User: The target is an HTH domain-containing protein from Bacteroidaceae: MNTLVQLHRILELHQLIRSERTGHYTDLAAKLHVSVRTISNYFDELREMGAKIGFDELHTTYYYKNGFDMVYRFEIKVSSTEDNMLREEPTRISDG
The starting antibody Fv is: VH: EVQLQESGAELMKPGASVKISCKATGYDIASYWTEWIKQRPGHSLEWIGEILKSENEEYYNEKVKGKVTFTADASSNTAYMQLSSLTSEDSAVYYCARHDLGSTYWGQGTTLTVSS VL: DIELTQSPATLSVTPGDSVSLSCRASQSVNNYLHWYQQKSHESPRLLIKYASTLMSGIPSRFSGSGSGTDFTLSINSVETEDFGVYFCQQSHSTVVTFGGGTKLDIK

Structure prediction before any mutation:
Amino acid sequence: MNTLVQLHRILELHQLIRSERTGHYTDLAAKLHVSVRTISNYFDELREMGAKIGFDELHTTYYYKNGFDMVYRFEIKVSSTEDNMLREEPTRISDG
Amino acid sequence: EVQLQESGAELMKPGASVKISCKATGYDIASYWTEWIKQRPGHSLEWIGEILKSENEEYYNEKVKGKVTFTADASSNTAYMQLSSLTSEDSAVYYCARHDLGSTYWGQGTTLTVSS
Amino acid sequence: DIELTQSPATLSVTPGDSVSLSCRASQSVNNYLHWYQQKSHESPRLLIKYASTLMSGIPSRFSGSGSGTDFTLSINSVETEDFGVYFCQQSHSTVVTFGGGTKLDIK
Repeated sequence: MNTLVQLHRILELHQLIRSERTGHYTDLAAKLHVSVRTISNYFDELREMGAKIGFDELHTTYYYKNGFDMVYRFEIKVSSTEDNMLREEPTRISDG
Repeated sequence: EVQLQESGAELMKPGASVKISCKATGYDIASYWTEWIKQRPGHSLEWIGEILKSENEEYYNEKVKGKVTFTADASSNTAYMQLSSLTSEDSAVYYCARHDLGSTYWGQGTTLTVSS
Repeated sequence: DIELTQSPATLSVTPGDSVSLSCRASQSVNNYLHWYQQKSHESPRLLIKYASTLMSGIPSRFSGSGSGTDFTLSINSVETEDFGVYFCQQSHSTVVTFGGGTKLDIK
């Protein structure tokens, strides 16, 4: 699995939890096109970063119990004279 | 219907240990965070900590580290809080609660009195 | 730990008055600030979650505002059933904390 694809999926999961639109565990696996085990591993990664994750039965969603926010920062540079002055907007990691 | 039923009032001597129970009805207690809160007479609410049994996650207020232990038993659908080495400062009402986005469910409270 | 300072400690009012209760955090809790009501000999009841979201079954005379460090619970036209103690609580940090409470008394 491509590392950028995994990062994208973890960030997508993060946004679904933040927006409280996840559904059940199996709904997440379907939405992100991964196994249920992979979703469990992503949750464990988020928890290791300091997230407290709860489940709300009434709205059928996972949510952050604490003020957790995850921001990745990386920079991509294109090796050409014209592109040396242009950079993608950085994204940062925030460990609440 | 979701309900949390706590164990009855306790009268204990200094130095003893006590285990307060919180029985859940209407949901699987292992699948949700259970909060424990202390309230001394005339004082505010004090967060003791929380447990999510299904993920083996526990958080304790640093003020109670080493005094309090959380457990949960899926077969009885009951969460427990054990307090050790009791002192008069432990005399309080102890609540269990389930907190989620749409609702908060509280036990009725367990009054603990520690006296010699 | 994030300290929550509630003021005033006691507020005496006549039914029909409108009141505002203050909760100030020692550092930002974003909107992870919640309001509880506790009547004598009862468990606390959640009124408002995330600073401003009114819980189901809570009368619309209750409202919450604020973000970051300064928060307000407002009660428009206090009724006799509203007397009791009000607590703010933050869940932003790993360690959850409560304010000292504001007692709302009948005058």
Where do they meet?

Model: Mainly along the target's strands and loops from Lys52 to Gly67. VH Glu35 and Glu50 pair with target Lys65, VH Glu50 also with target Lys52, and VH Glu55 and Glu57 with target Arg47. VH CDR3 lies by target Asp56 and Tyr63, while VL meets the backbone of target Lys65 to Gly67. Numbering is sequential along each chain. The structures and the outcome of each replacement are computational predictions, not measurements.

User: With the start as the template, what do VH D100R and VL Y32S do?

Model: This trial scores far below the template, with no reliable placement of the Fv. Arginine could relieve repulsion from target Asp56, but serine removes a ring that rests against target Lys65 to Gly67. Neither effect is isolated.

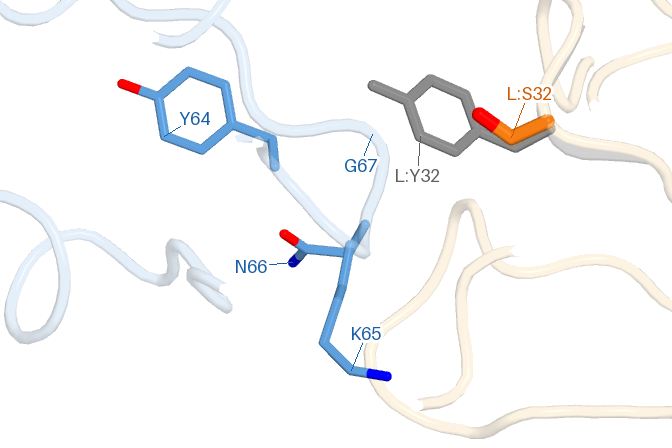
VL Y32S overlaid on the template's pose by target Tyr64 to Gly67, with the old side chain gray, the new orange and the target blue. Each close-up shows one of several predicted models, with close polar atoms joined by dashes; the description keeps to bonds found in a majority of the models.

User: What about VH E57D and D100E with VL S93Q?

Model: They score below the template. VH Asp57 keeps the salt bridge to target Arg47 but loses the packing. VH Glu100 still faces the like charge of target Asp56 and leaves target Tyr63. VL position 93 stays peripheral, so lost packing may be the cost.

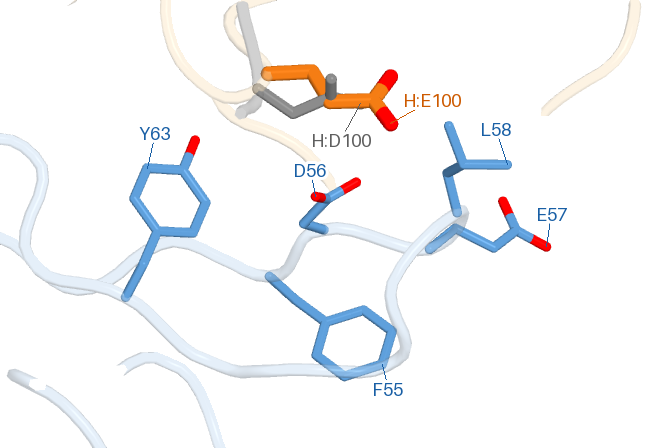
VH D100E near target Asp56 and Tyr63.

User: And VH L101R with VL Y32N?

Model: That pair also scores below the template. The arginine forms a salt bridge with target Glu20 but gives up leucine's packing on target Asp56. The asparagine only grazes target Asn66 and Gly67, losing tyrosine's backbone hydrogen bond, perhaps for lack of reach.

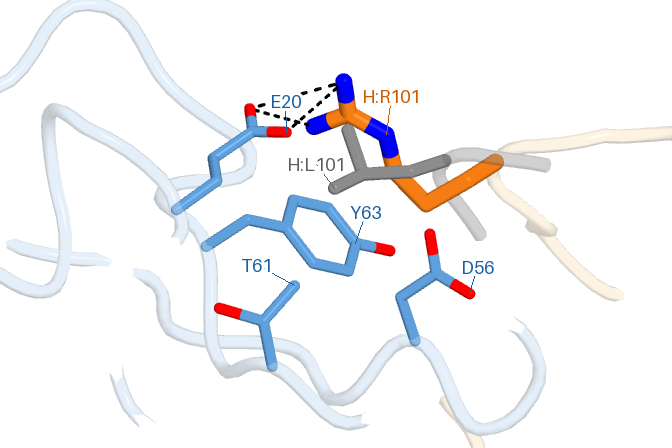
VH L101R among target Glu20, Asp56 and Tyr63.

User: How does VH E55Y fare with VL Y32E and H92N?

Model: It scores far below the template, and the predicted arrangement is uncertain. The replacements remove a charge partner of target Arg47 and both rings beside target Gly67, any of which could matter.

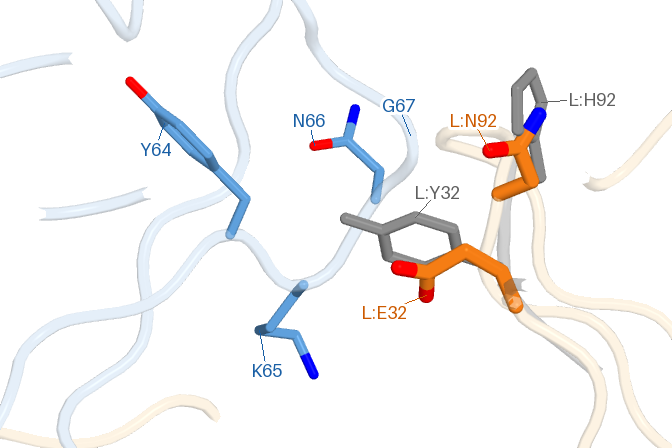
VL Y32E and H92N overlaid on the template's pose by target Tyr64 to Gly67.

User: What of VH E55V and Y59Q with VL S91T?

Model: Again the variant scores far below the template, without a dependable structure. Valine cannot pair with target Arg47, glutamine removes the ring against target Lys52, and threonine might crowd the hydrogen bond to target Lys65's backbone.

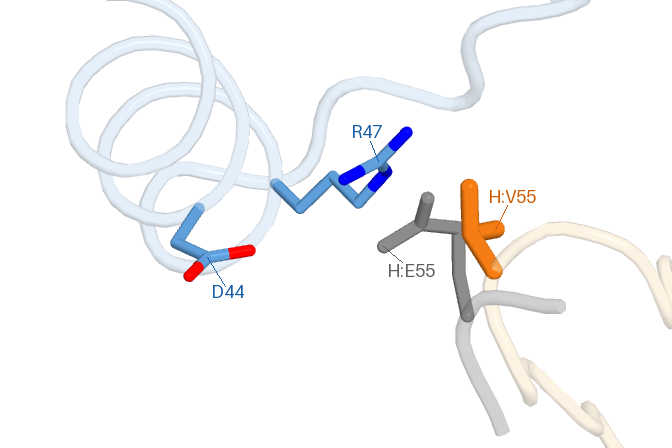
VH E55V near target Asp44 and Arg47.

User: What happens with VH G102S plus VL H92Y and T94L?

Model: This trial scores above the template and takes its place. Where glycine hardly reaches the target, VH Ser102 hydrogen-bonds to target Asp56 and His59 and rests against target Leu58. VH Leu101 adds a backbone bond to target Tyr63. The VL replacements preserve the contacts with target Gly67 and Lys52. Serine's small hydroxyl plausibly suits this polar patch, though the gain belongs to all three together.

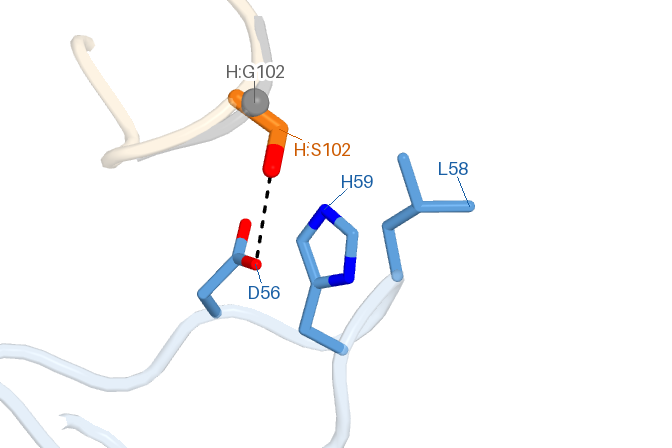
VH G102S beside target Asp56, Leu58 and His59.

User: And VH E50S with VL V96W?

Model: Together they score far below the new template. Serine offers a hydrogen bond to target Lys52 in place of salt bridges to target Lys52 and Lys65. Tryptophan settles against target Lys65, but VL Tyr32 loses its packing there, and VL Leu94 its backbone bond to target Lys52. Lost charge pairing and added bulk may both contribute.

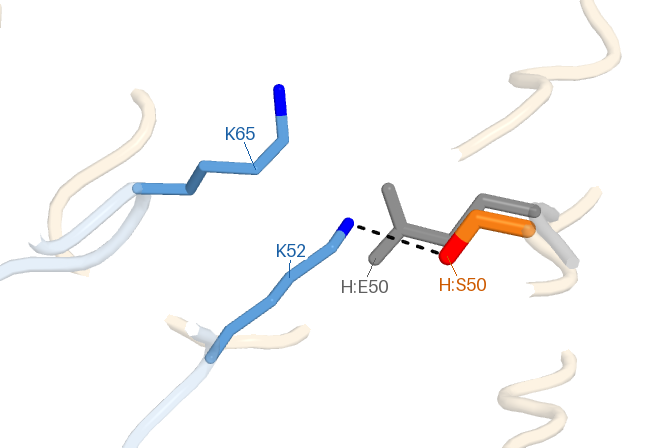
VH E50S with target Lys52 and Lys65.

User: What do VL Y32R and V96Y give?

Model: They score about level with the template, which stays. Arginine bonds to the backbone of target Tyr64 as well as Asn66, and VL Tyr96 to that of target Lys65. However, VL Ser91 loses its own bond to that lysine, so gains and losses may cancel.

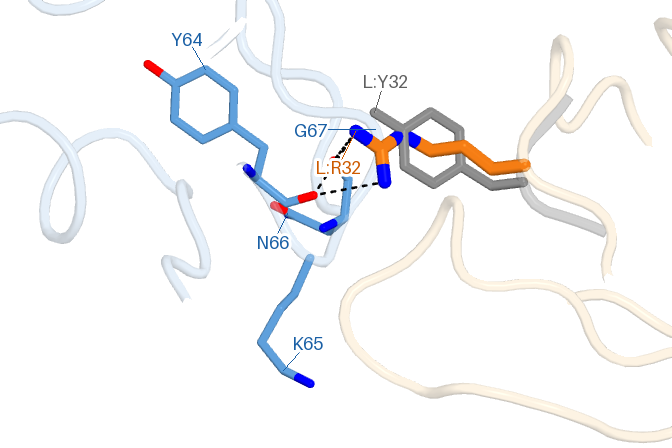
VL Y32R beside target Tyr64 to Gly67.

User: Suppose VL Y32R and V96Y come with VL V95I?

Model: That combination scores above the template and is carried forward. The same backbone bonds appear, and VH Trp33 gains packing on target Lys52. Only V95I separates this from the previous trial, yet neither valine nor isoleucine there has a lasting target contact. It may act indirectly, by shaping the loop.

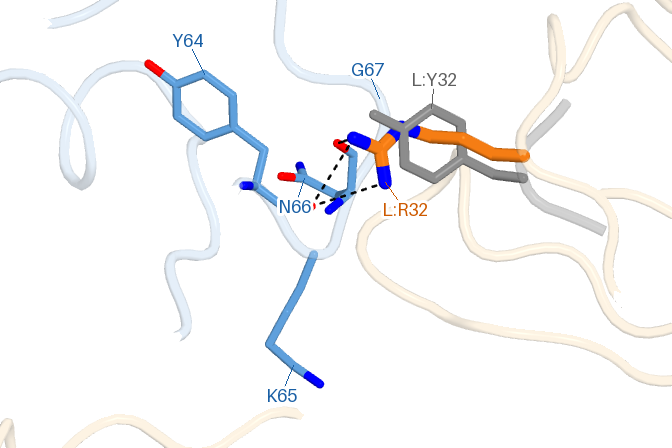
VL Y32R with target Tyr64, Lys65, Asn66 and Gly67.

User: How about VH S102G with VL R32Y and L94N?

Model: The result scores far below the template. Glycine gives up serine's hydrogen bonds to target Asp56 and His59, and tyrosine loses arginine's bond to target Tyr64. Asparagine's new bond to target Asn66 apparently cannot compensate.

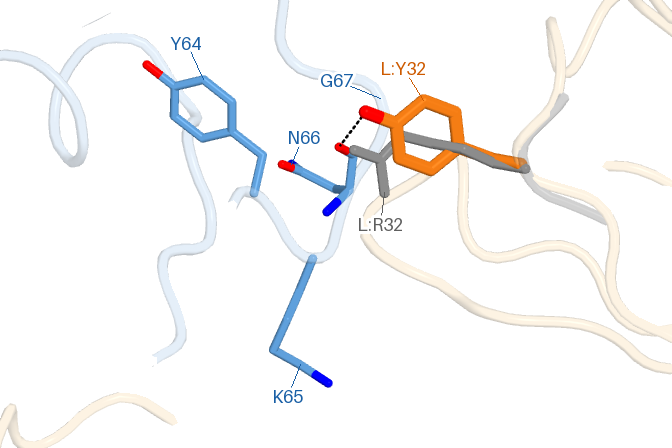
VL R32Y beside target Tyr64 to Gly67.

User: And VH Y32F and S102G with VL L94N?

Model: This trial scores roughly even with the template and is not kept. Phenylalanine touches target Glu57 as well as Phe55, glycine makes only a backbone bond to target Asp56, and asparagine again bonds to target Asn66. The contrast with the previous trial suggests VL Arg32 matters, although VH Y32F also differs.

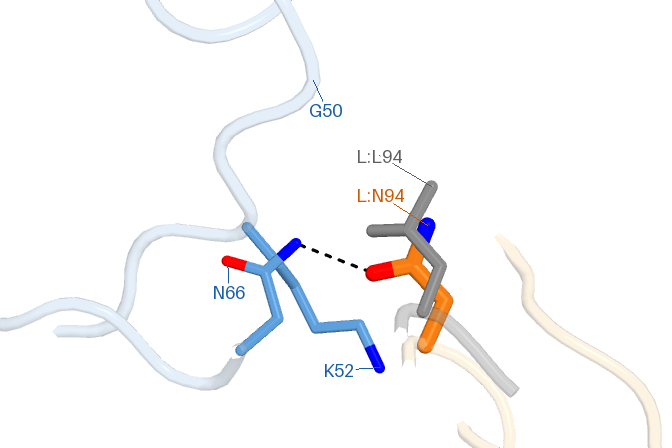
VL L94N near target Gly50, Lys52 and Asn66.

User: What if VH Y32F is paired with VH H99N?

Model: The pair scores above the template, and both replacements are adopted. Phenylalanine extends its packing from target Phe55 to Glu57, so tyrosine's hydroxyl seems dispensable. Asparagine keeps the backbone bond to target Tyr63. The contacts do not reveal how the credit divides.

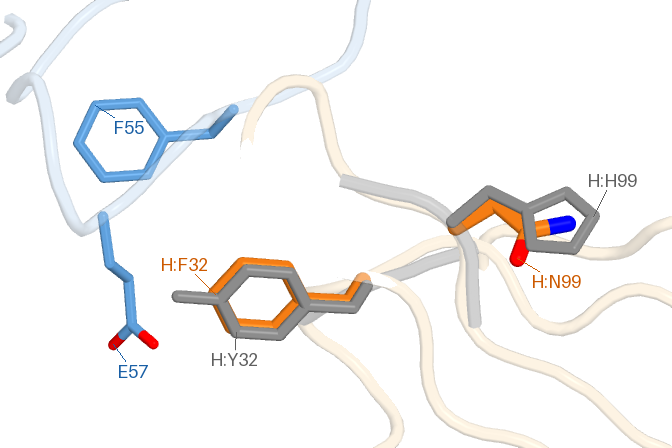
VH Y32F and H99N with target Phe55 and Glu57.

User: What follows from VH E50Y, Y59D and D100S?

Model: They score far below the template, leaving the Fv's position unresolved. VH loses Glu50's salt bridges to target Lys52 and Lys65, along with a ring against target Lys52. Any relief of repulsion near target Asp56 seems insufficient.

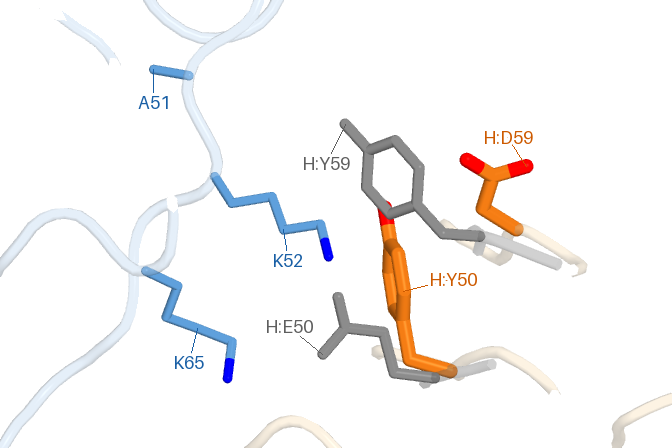
VH E50Y and Y59D overlaid on the template's pose near target Lys52 and Lys65.

User: And VH F32W with VL Y50N and L94Y?

Model: This variant scores far below the template too. Tryptophan adds contact with target Asp56 and VL Tyr94 with target Gly50, while VL position 50 loses its faint contacts. Meanwhile VH Arg98 loses its salt bridge to target Glu57, and VL Tyr96 its bond to target Lys65. The larger rings may displace their neighbors.

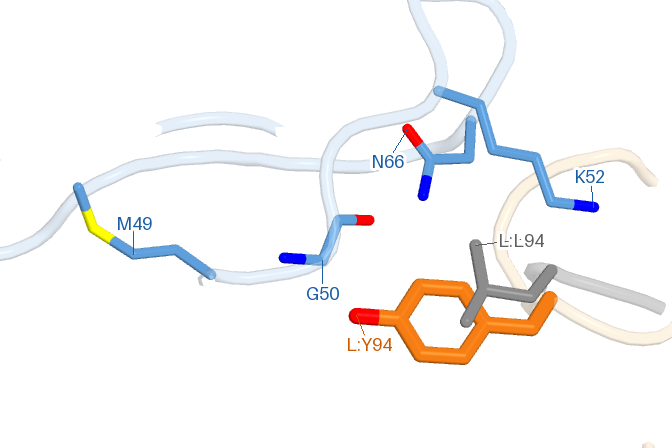
VL L94Y near target Gly50, Lys52 and Asn66.

User: How do VH L101R and S102G fare with VL R32Y?

Model: They score far below the template. VH Arg101 forms salt bridges with target Glu20 and Asp56, but VH Gly102 disengages and VL Tyr32 lacks the bond to target Tyr64. VH Glu57 also loses its bridge to target Arg47. The new charge pairs apparently cannot offset these losses.

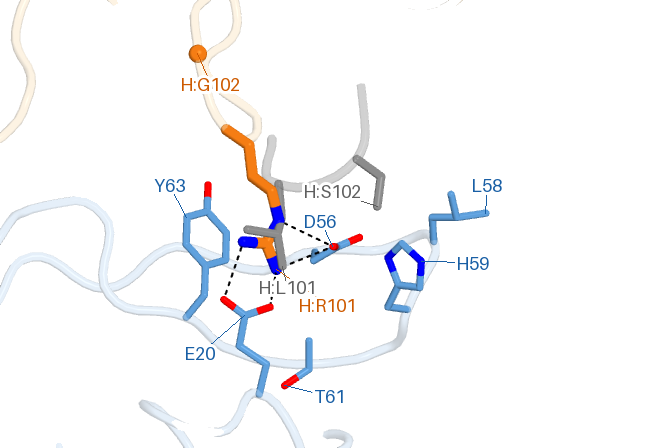
VH L101R and S102G near target Glu20, Asp56, His59 and Tyr63.

User: What about VH K53G and S103G?

Model: This trial scores below the template. Neither position holds the target before or after, so contacts do not explain it. The glycines might make the loops too flexible.

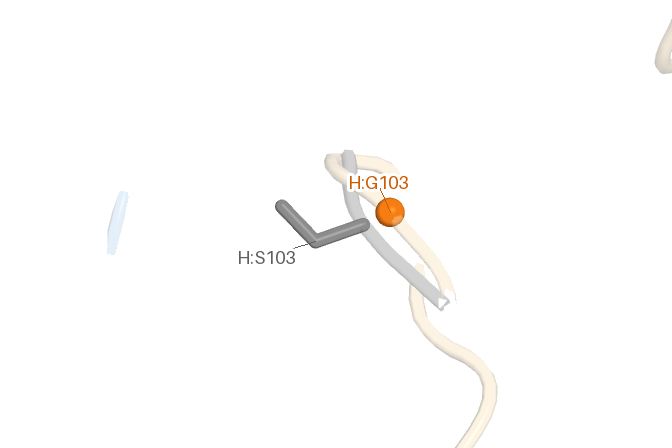
VH S103G, with no target residue close enough to draw.

User: And VH S31H with VH K53P?

Model: They score on a par with the template, which is retained. Both positions remain out of steady contact with the target, which may explain the tolerance.

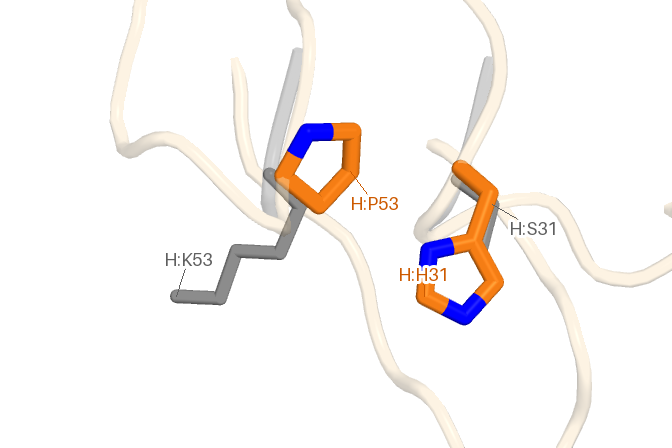
VH S31H and K53P, with no target residue close enough to draw.

User: What do VH S102G, VL R32Y and VL L94N do on the current template?

Model: They score below it, a smaller drop than on the earlier template. Glycine keeps a backbone bond to target Asp56 this time, perhaps softening the loss. Serine's side-chain bonds and arginine's bond to target Tyr64 still vanish, while asparagine bonds to target Asn66.

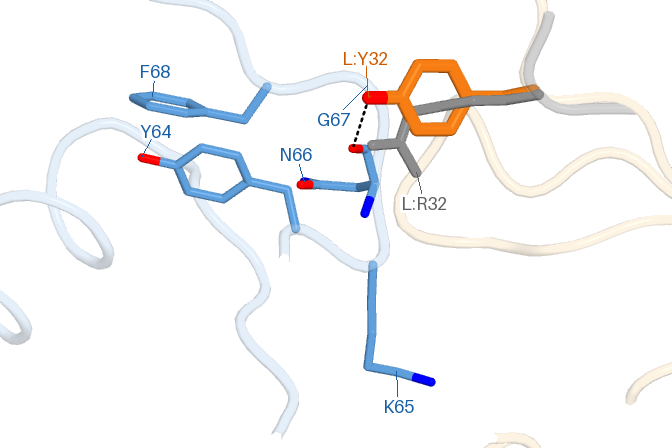
VL R32Y beside target Tyr64 to Phe68.

User: Which design comes out best overall?

Model: The template carrying VH Y32F, H99N and G102S with VL Y32R, H92Y, T94L, V95I and V96Y: VH: EVQLQESGAELMKPGASVKISCKATGYDIASFWTEWIKQRPGHSLEWIGEILKSENEEYYNEKVKGKVTFTADASSNTAYMQLSSLTSEDSAVYYCARNDLSSTYWGQGTTLTVSS VL: DIELTQSPATLSVTPGDSVSLSCRASQSVNNRLHWYQQKSHESPRLLIKYASTLMSGIPSRFSGSGSGTDFTLSINSVETEDFGVYFCQQSYSLIYTFGGGTKLDIK
It scores far above the start, and its interface is predicted with confidence.

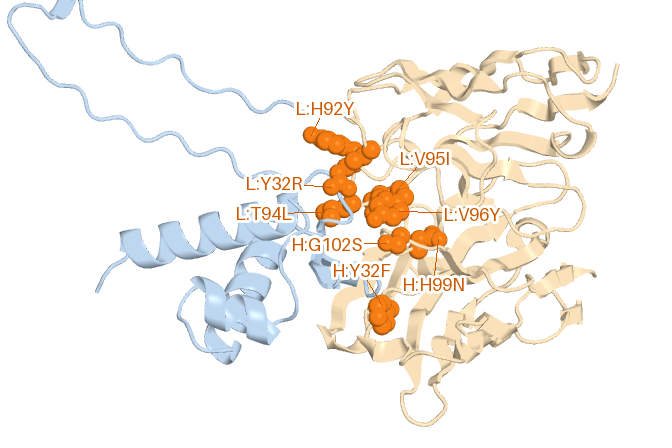
The final complex, target pale blue and binder pale orange, with replaced side chains as orange spheres.

User: What does this target want from a binder?

Model: The predictions favor glutamates facing its basic residues: VH 35 and 50 at target Lys65, VH 50 at target Lys52, and VH 55 and 57 at target Arg47. VH Arg98 answers target Glu57. Rings supply packing, with VH Phe32 on target Phe55, VH Trp33 on target Lys65 and VH Tyr59 on target Lys52.

They also favor hydrogen bonds to the target's backbone from Tyr64 to Gly67, made by VL Arg32, Tyr96 and Tyr92, with VL Ile95 as a likely indirect support. Around target Asp56 and His59, the preferred pattern is hydrophobic VH Leu101 beside small, polar VH Ser102.

They disfavor combinations that remove the acids at VH 50 or 55, shorten VL 32, add bulk at VH 32 and VL 94, or put glycines at VH 53 and 103. Those replacements come in groups, so each individual warning remains an inference.